# Antibody substitutions against Chryseobacterium Immunity protein 22

This site on Immunity protein 22 from Chryseobacterium posed a mixed chemical problem. Acidic side chains lay among exposed aromatic and aliphatic groups, beside helices rich in polar residues. An antibody Fv had to cover the greasy patches without stripping water from charges and amides that it could not pair.

Target sequence, possibly one domain of the protein: MKEKVYSIDNYWDMTVIEGMADFKDNPCYFVNIFSENQNDWTDEYLLTLLPEDILILGKEVWKYWLYWLATSKETKIPHPHDYADQRKNKSFENLLSVDQNPEEYIKAEHNYQNQIVFNDYLQSNSPTMKAKGLFSGKIDGTETFVEWLDEVPLL

Starting Fv: VH: QVQLQQSGPRLVRPSQTLSLTCAISGDSITKKGSGWNWIRQSPSRGLEWLGYTRYGYGWWNDYAVSVKSRITVNPDTSRNQFTLQLNSVTPEDTALYYCARRPGRYYFLYWGQGTLVTVSS VL: QSALTQPASVSGSPGQSITISCTGTSSVVVLGYGLSWYQQHPDKAPKVLLYYRSIRRSGVSSRFSGSKSGNTASLTISGLQAEDQADYHCSSYTGNPNIVFGGGTKLTVL

Every structure here, and every gain, loss or tie, was computed rather than measured. H: and L: mark the binder's heavy and light chains, and unprefixed residues belong to the target. Numbering is sequential along each chain. Each round was built on and compared with the reference, meaning the best design so far.

## Round 1: H:Y57→P

In the H:Y57→P variant, the binder's predicted hold on the target was essentially unchanged. This CDR-H2 tyrosine had only grazed Y11, and proline made no lasting contact, so there was probably little to lose. The starting design remained the reference.

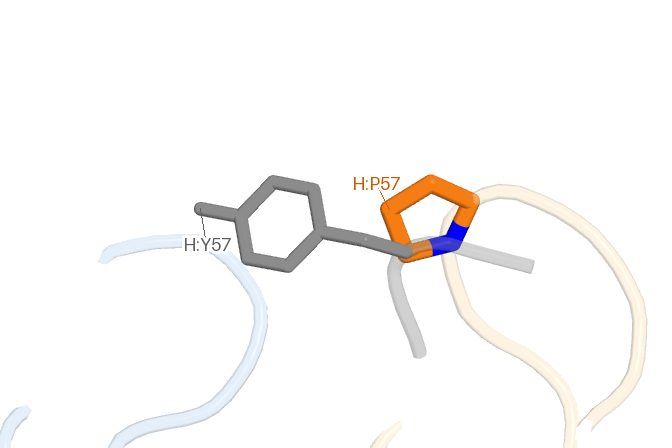
H:Y57→P with the old binder laid onto the new pose, the old side chain gray and the new orange; target residues, blue in other close-ups, are too distant to appear. Dashes in these pictures mark polar contacts in a single prediction; the discussion ignores those that don't recur across predictions.

## Round 2: L:Y33→L

Against the target, the L:Y33→L variant was predicted to perform on par with the reference. In CDR-L1, the tyrosine had lain against Y29, V31, T48, L122 and P127 and hydrogen-bonded to T48. Leucine kept only Y29 and P127, suggesting that partial hydrophobic cover sufficed here. The substitution was not kept.

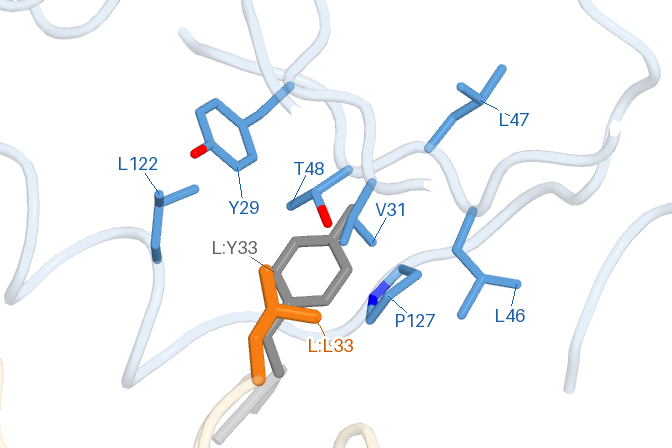
L:Y33→L among Y29, V31, T48, L122 and P127.

## Round 3: H:R101→S

Swapped into the reference, H:R101→S did not appreciably alter modelled binding. The CDR-H3 arginine had merely brushed N39, and serine found no stable partner. The H:K31 salt bridge to D40 and the H:Y110 hydrogen bond to N39 also disappeared, apparently at little cost. The reference stood.

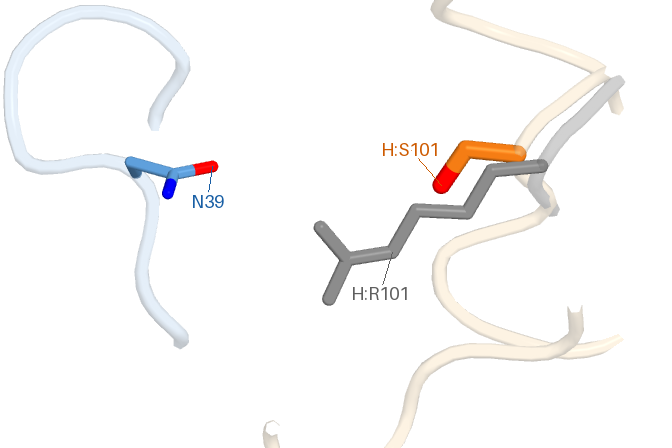
H:R101→S near N39.

## Round 4: H:Y106→K and H:Y110→N

With H:Y106→K and H:Y110→N, the binder's engagement was expected to be severely impaired. Within CDR-H3, H:Y106 had rested against E18 and hydrogen-bonded to it, while H:Y110 had bonded to N39. The variant could not be placed reliably on the target, so its contacts were unknown and neither substitution could be blamed alone. Both were dropped.

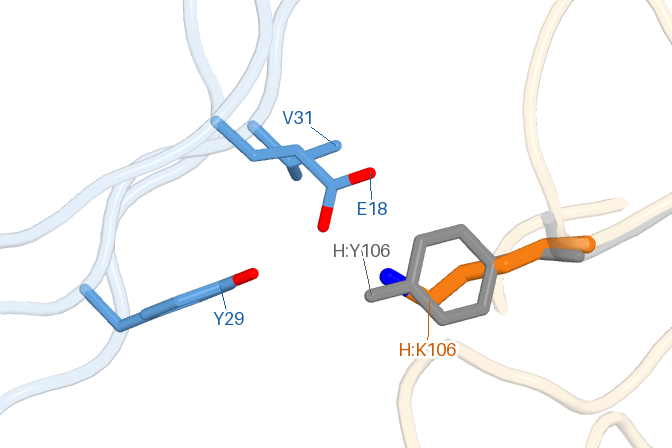
H:Y106→K with E18, Y29 and V31.

## Round 5: L:R53→S and L:Y93→K

In the variant with L:R53→S and L:Y93→K, the computed hold stayed about the same. Serine in CDR-L2 preserved the arginine's hydrogen bond to S126, which evidently needed no long, charged side chain. In CDR-L3, the lysine lost the bond that the tyrosine's backbone had made to Q123. New contacts elsewhere, including L:Y52 against P127, may have compensated. Neither substitution was retained.

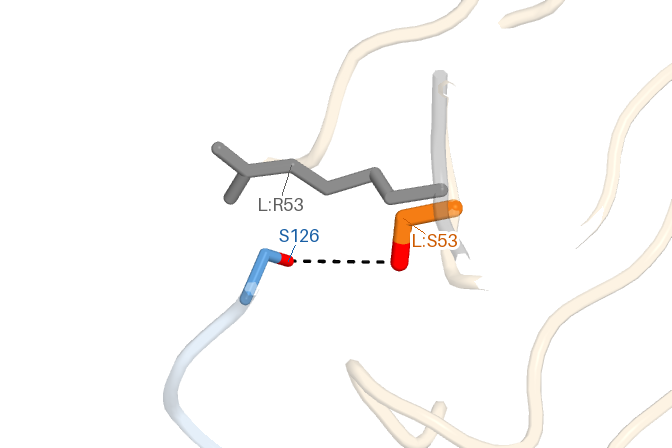
L:R53→S beside S126.

## Round 6: H:R105→Y

The H:R105→Y variant performed worse than the reference in the predictions. This CDR-H3 arginine had lain along E18 and formed a salt bridge with it, whereas the tyrosine variant had no trustworthy placement. Tyrosine can donate a hydrogen bond but cannot balance a carboxylate's charge, which plausibly explained the decline. Arginine stayed.

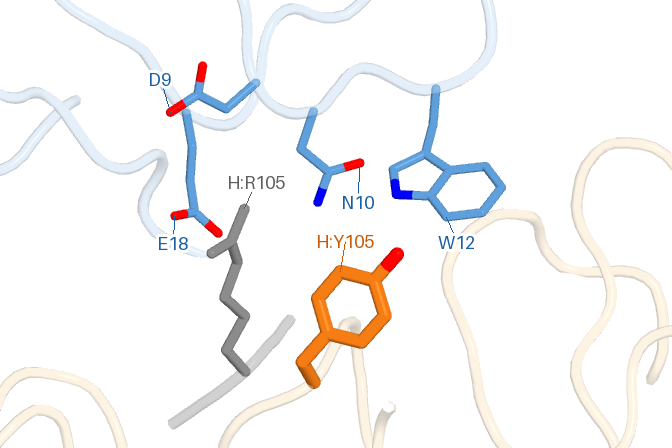
H:R105→Y with D9, N10, W12 and E18.

## Round 7: H:G26→S

Introducing H:G26→S left predicted binding much as it was. Glycine and serine alike only skimmed N39 from this CDR-H1 position, so the added hydroxyl gained no firm partner on the target. The reference did not change.

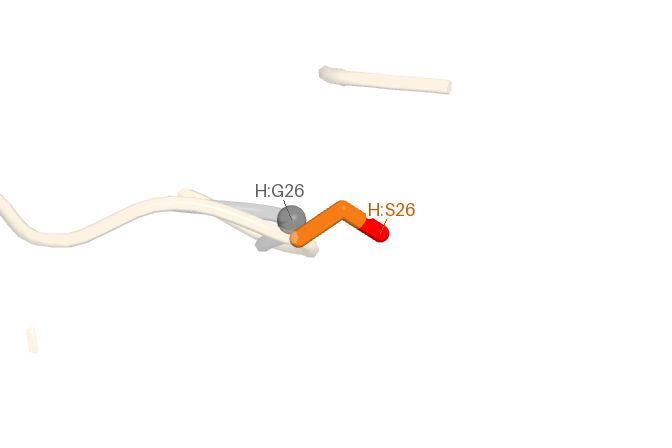
H:G26→S, with no target residue near enough to draw.

## Round 8: H:G56→K

Once the binder took on H:G56→K, its predicted engagement was enhanced. The CDR-H2 glycine had made no steady contact, but lysine hydrogen-bonded to N10 and leaned against Y11. Its polar tip and hydrocarbon stem probably suited a strand that offered an amide next to an aromatic ring.

H:R54 also gained a bond to N10 and H:R101 one to N39, while H:K31 let go of N39 and D40. This variant became the reference.

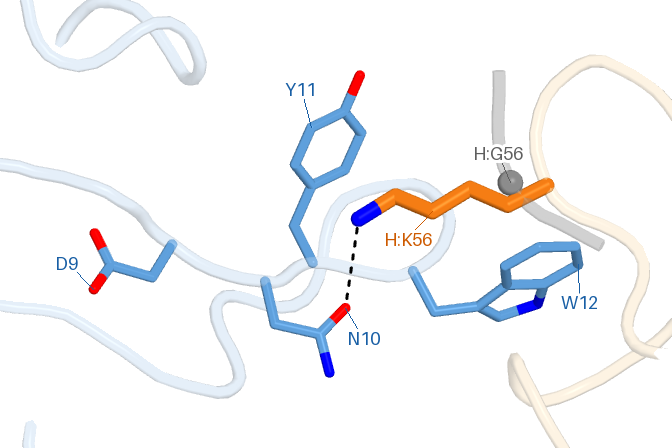
H:G56→K alongside D9, N10, Y11 and W12.

## Round 9: H:R105→G

In the H:R105→G variant, the modelled hold was far weaker. The arginine that had bridged to E18 was gone, and no dependable binding geometry emerged. Like tyrosine, glycine removed the charge, but it also removed the bulk and may have loosened CDR-H3. It was discarded.

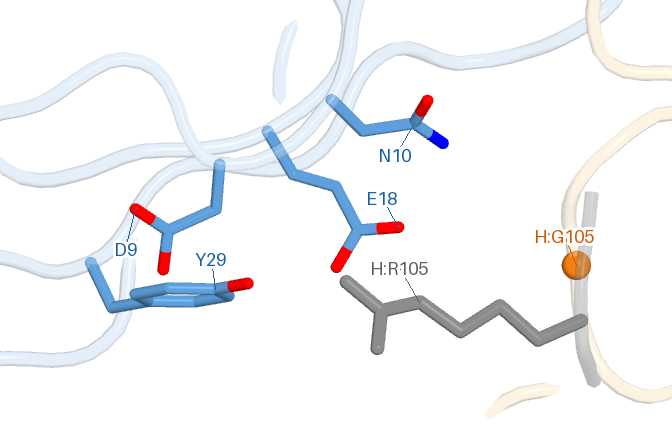
H:R105→G laid onto the earlier design's pose, near D9, N10, E18 and Y29.

## Round 10: L:G95→S

Against the target, L:G95→S was computed to fare worse than the reference. The CDR-L3 glycine had lightly touched K88 and Q123. Serine bonded to K88 through its backbone, while H:R54 lost its bond to N10. These exchanges did not clearly explain the result, though the loop may have needed glycine's conformational freedom. Glycine was kept.

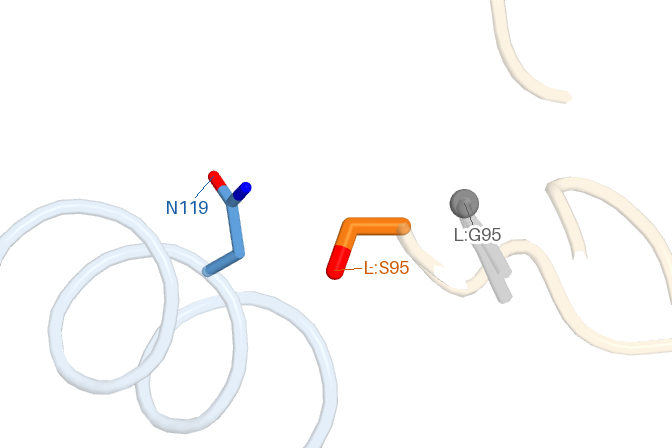
L:G95→S near N119.

## Round 11: L:L31→Y

Placed in the reference, L:L31→Y boosted predicted binding. The CDR-L1 leucine had scarcely reached Q123, whereas tyrosine sat against H81 and hydrogen-bonded to Q115. A ring with a polar tip seemed well matched to this helical surface.

The binder also shifted, so the benefit may not have been purely local. H:R105 gained contacts with N10 and the D9 backbone, H:K56 met W12, and both H:K56 and H:R54 lost their bonds to N10. The variant became the new reference.

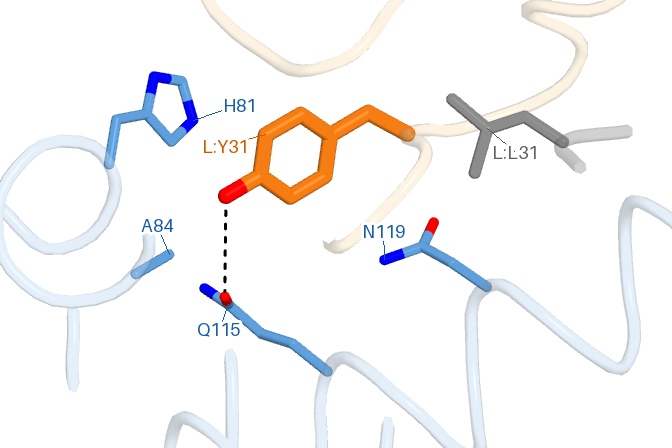
L:L31→Y with H81, A84, Q115 and N119, the old binder laid onto the new pose.

## Round 12: H:K56→S and L:S27→F

With H:K56→S and L:S27→F together, engagement was expected to suffer. Serine still touched W12, as lysine had. In CDR-L1, phenylalanine settled against K88, where the old serine had only brushed Y112. Nearby, L:V29 lost Y112, L:Y31 lost Q115 and L:Y33 lost L122. Either a disturbed CDR-L1 or the missing lysine could have been responsible, and neither substitution went forward.

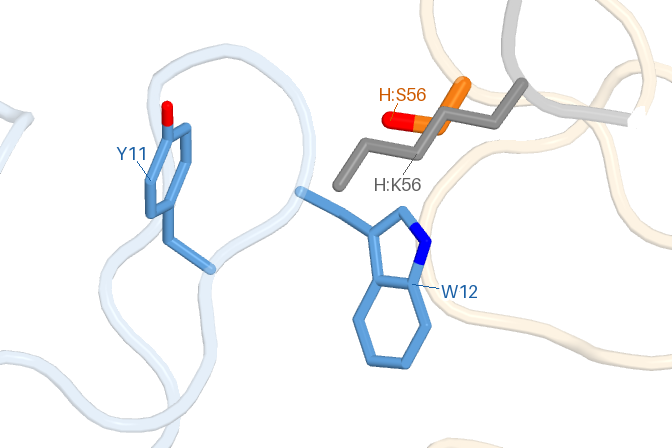
H:K56→S beside Y11 and W12.

## Round 13: H:S34→M and L:R53→T

In the variant with H:S34→M and L:R53→T, the predicted hold was far stronger. The CDR-H1 serine had lacked a steady partner, but methionine nestled against F34 and W41, the kind of aromatic surface that suits a flexible thioether. Close by, H:K31 regained its salt bridge to D40, and the H:K32 backbone bonded to W41.

Threonine kept the arginine's hydrogen bond to the Q123 backbone while giving up its other contacts with Q123 and S126. Methionine's packing was an attractive explanation, but neither substitution was tested alone. Both entered the reference.

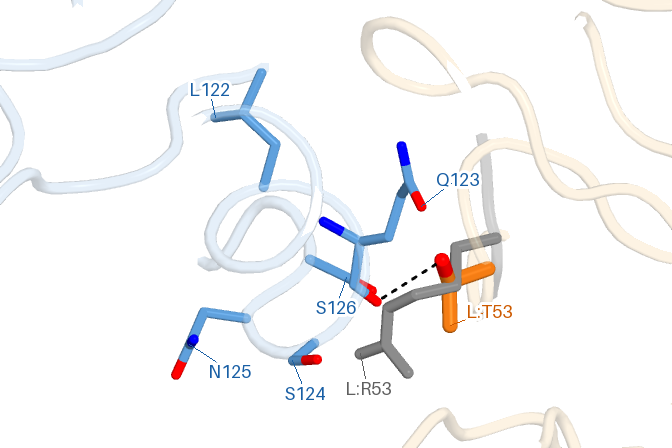
L:R53→T along the target stretch from L122 to S126.

## Round 14: L:V30→L

The L:V30→L variant was predicted to perform far worse than the reference. This CDR-L1 valine had fitted against Q123 and bonded to it through the backbone. With leucine, the backbone bonded to N119 instead, L:Y33 lost its bond to the Y29 backbone, and H:K31 lost D40. The longer, differently branched side chain probably unseated the loop, with effects reaching the heavy chain. Valine remained.

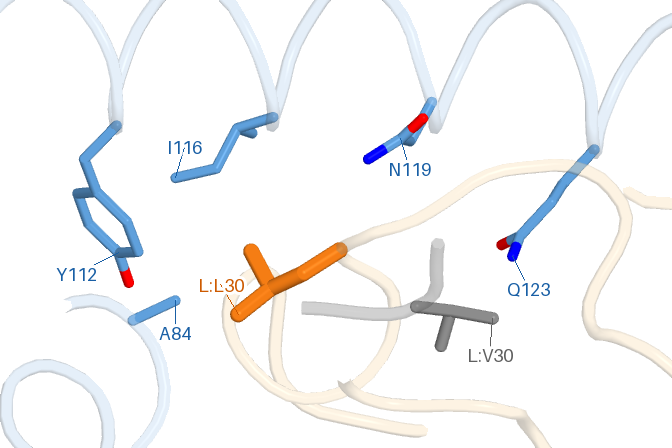
L:V30→L among A84, Y112, I116, N119 and Q123.

## Round 15: H:R105→N and L:Y31→N

Swapped in together, H:R105→N and L:Y31→N sharply impaired computed binding. The arginine had bridged to E18, lain against N10 and bonded to the D9 backbone, while its replacement hardly reached E18. The light-chain asparagine touched Q123 in place of tyrosine's partner, H81. With both sites changed, the damage could not be apportioned. The reference stood.

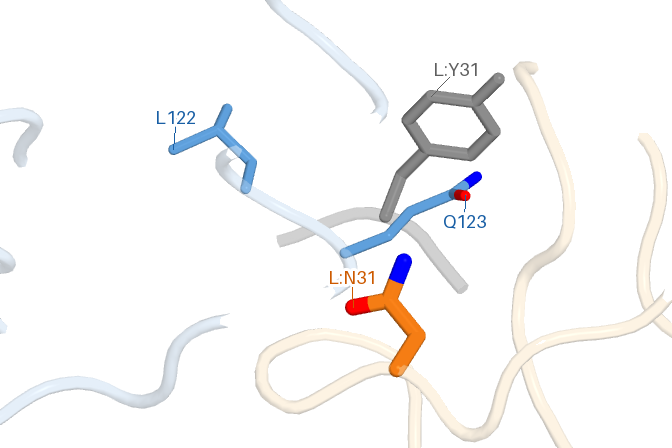
L:Y31→N near L122 and Q123, the old binder laid onto the new pose.

## Round 16: L:Y31→S

When the binder took on L:Y31→S, its expected engagement fell steeply. Serine contacted Q123 rather than H81, and the pose shifted, costing H:K31 its D40 salt bridge and H:R105 its bond to the D9 backbone. Leucine, asparagine and serine had all ended up by Q123, which suggested that tyrosine's reach to H81 helped orient the Fv. Tyrosine was retained.

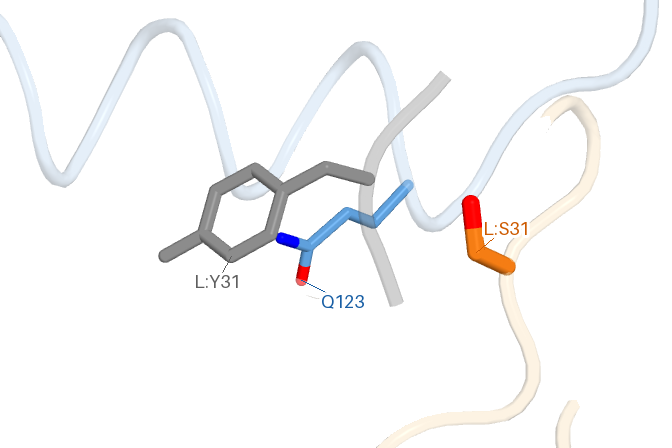
L:Y31→S beside Q123, the old binder laid onto the new pose.

## The resulting design

The best design overall came from round 13 and carried H:S34→M, H:G56→K, L:L31→Y and L:R53→T. It ranked far above the start, with a confidently predicted interface.

Final Fv: VH: QVQLQQSGPRLVRPSQTLSLTCAISGDSITKKGMGWNWIRQSPSRGLEWLGYTRYKYGWWNDYAVSVKSRITVNPDTSRNQFTLQLNSVTPEDTALYYCARRPGRYYFLYWGQGTLVTVSS VL: QSALTQPASVSGSPGQSITISCTGTSSVVVYGYGLSWYQQHPDKAPKVLLYYTSIRRSGVSSRFSGSKSGNTASLTISGLQAEDQADYHCSSYTGNPNIVFGGGTKLTVL

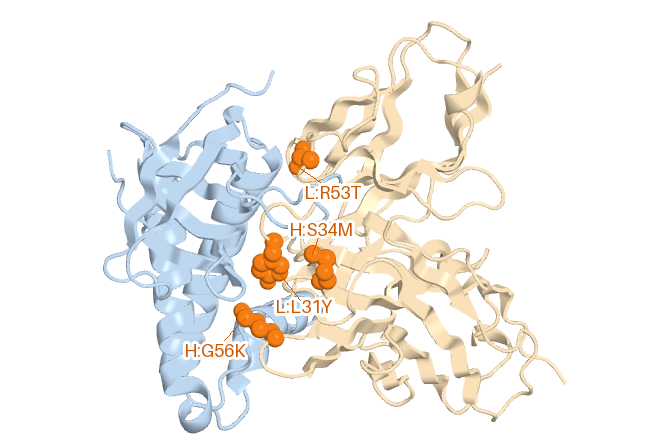
The whole final complex, with the target pale blue, the binder pale orange and side chains that differ from the start as orange spheres.

## What this target wanted from a binder

On the heavy chain, the predictions favored arginine at H:105 to pair with E18, and a long, polar-tipped side chain such as lysine at H:56 beside Y11 and W12. Methionine at H:34 joined H:P103 over F34 and W41, although its support came only in combination with threonine at L:53. Polar contacts completed the modelled interface, including H:Y106 with E18, H:K31 with D40, L:R57 with E36 and L:K68 with D120.

On the light chain, they favored tyrosine at L:31 against H81, compact valine at L:30 against Q123, and glycine at L:95. In the starting background, L:33 accepted either tyrosine or leucine over Y29 and P127, and H:26, H:57 and H:101 also tolerated the substitutions tried.

The predictions argued against neutral residues at H:105, small polar residues at L:31, extra bulk at L:30 or L:95, and replacing H:Y106 and H:Y110 together with nonaromatic polar residues.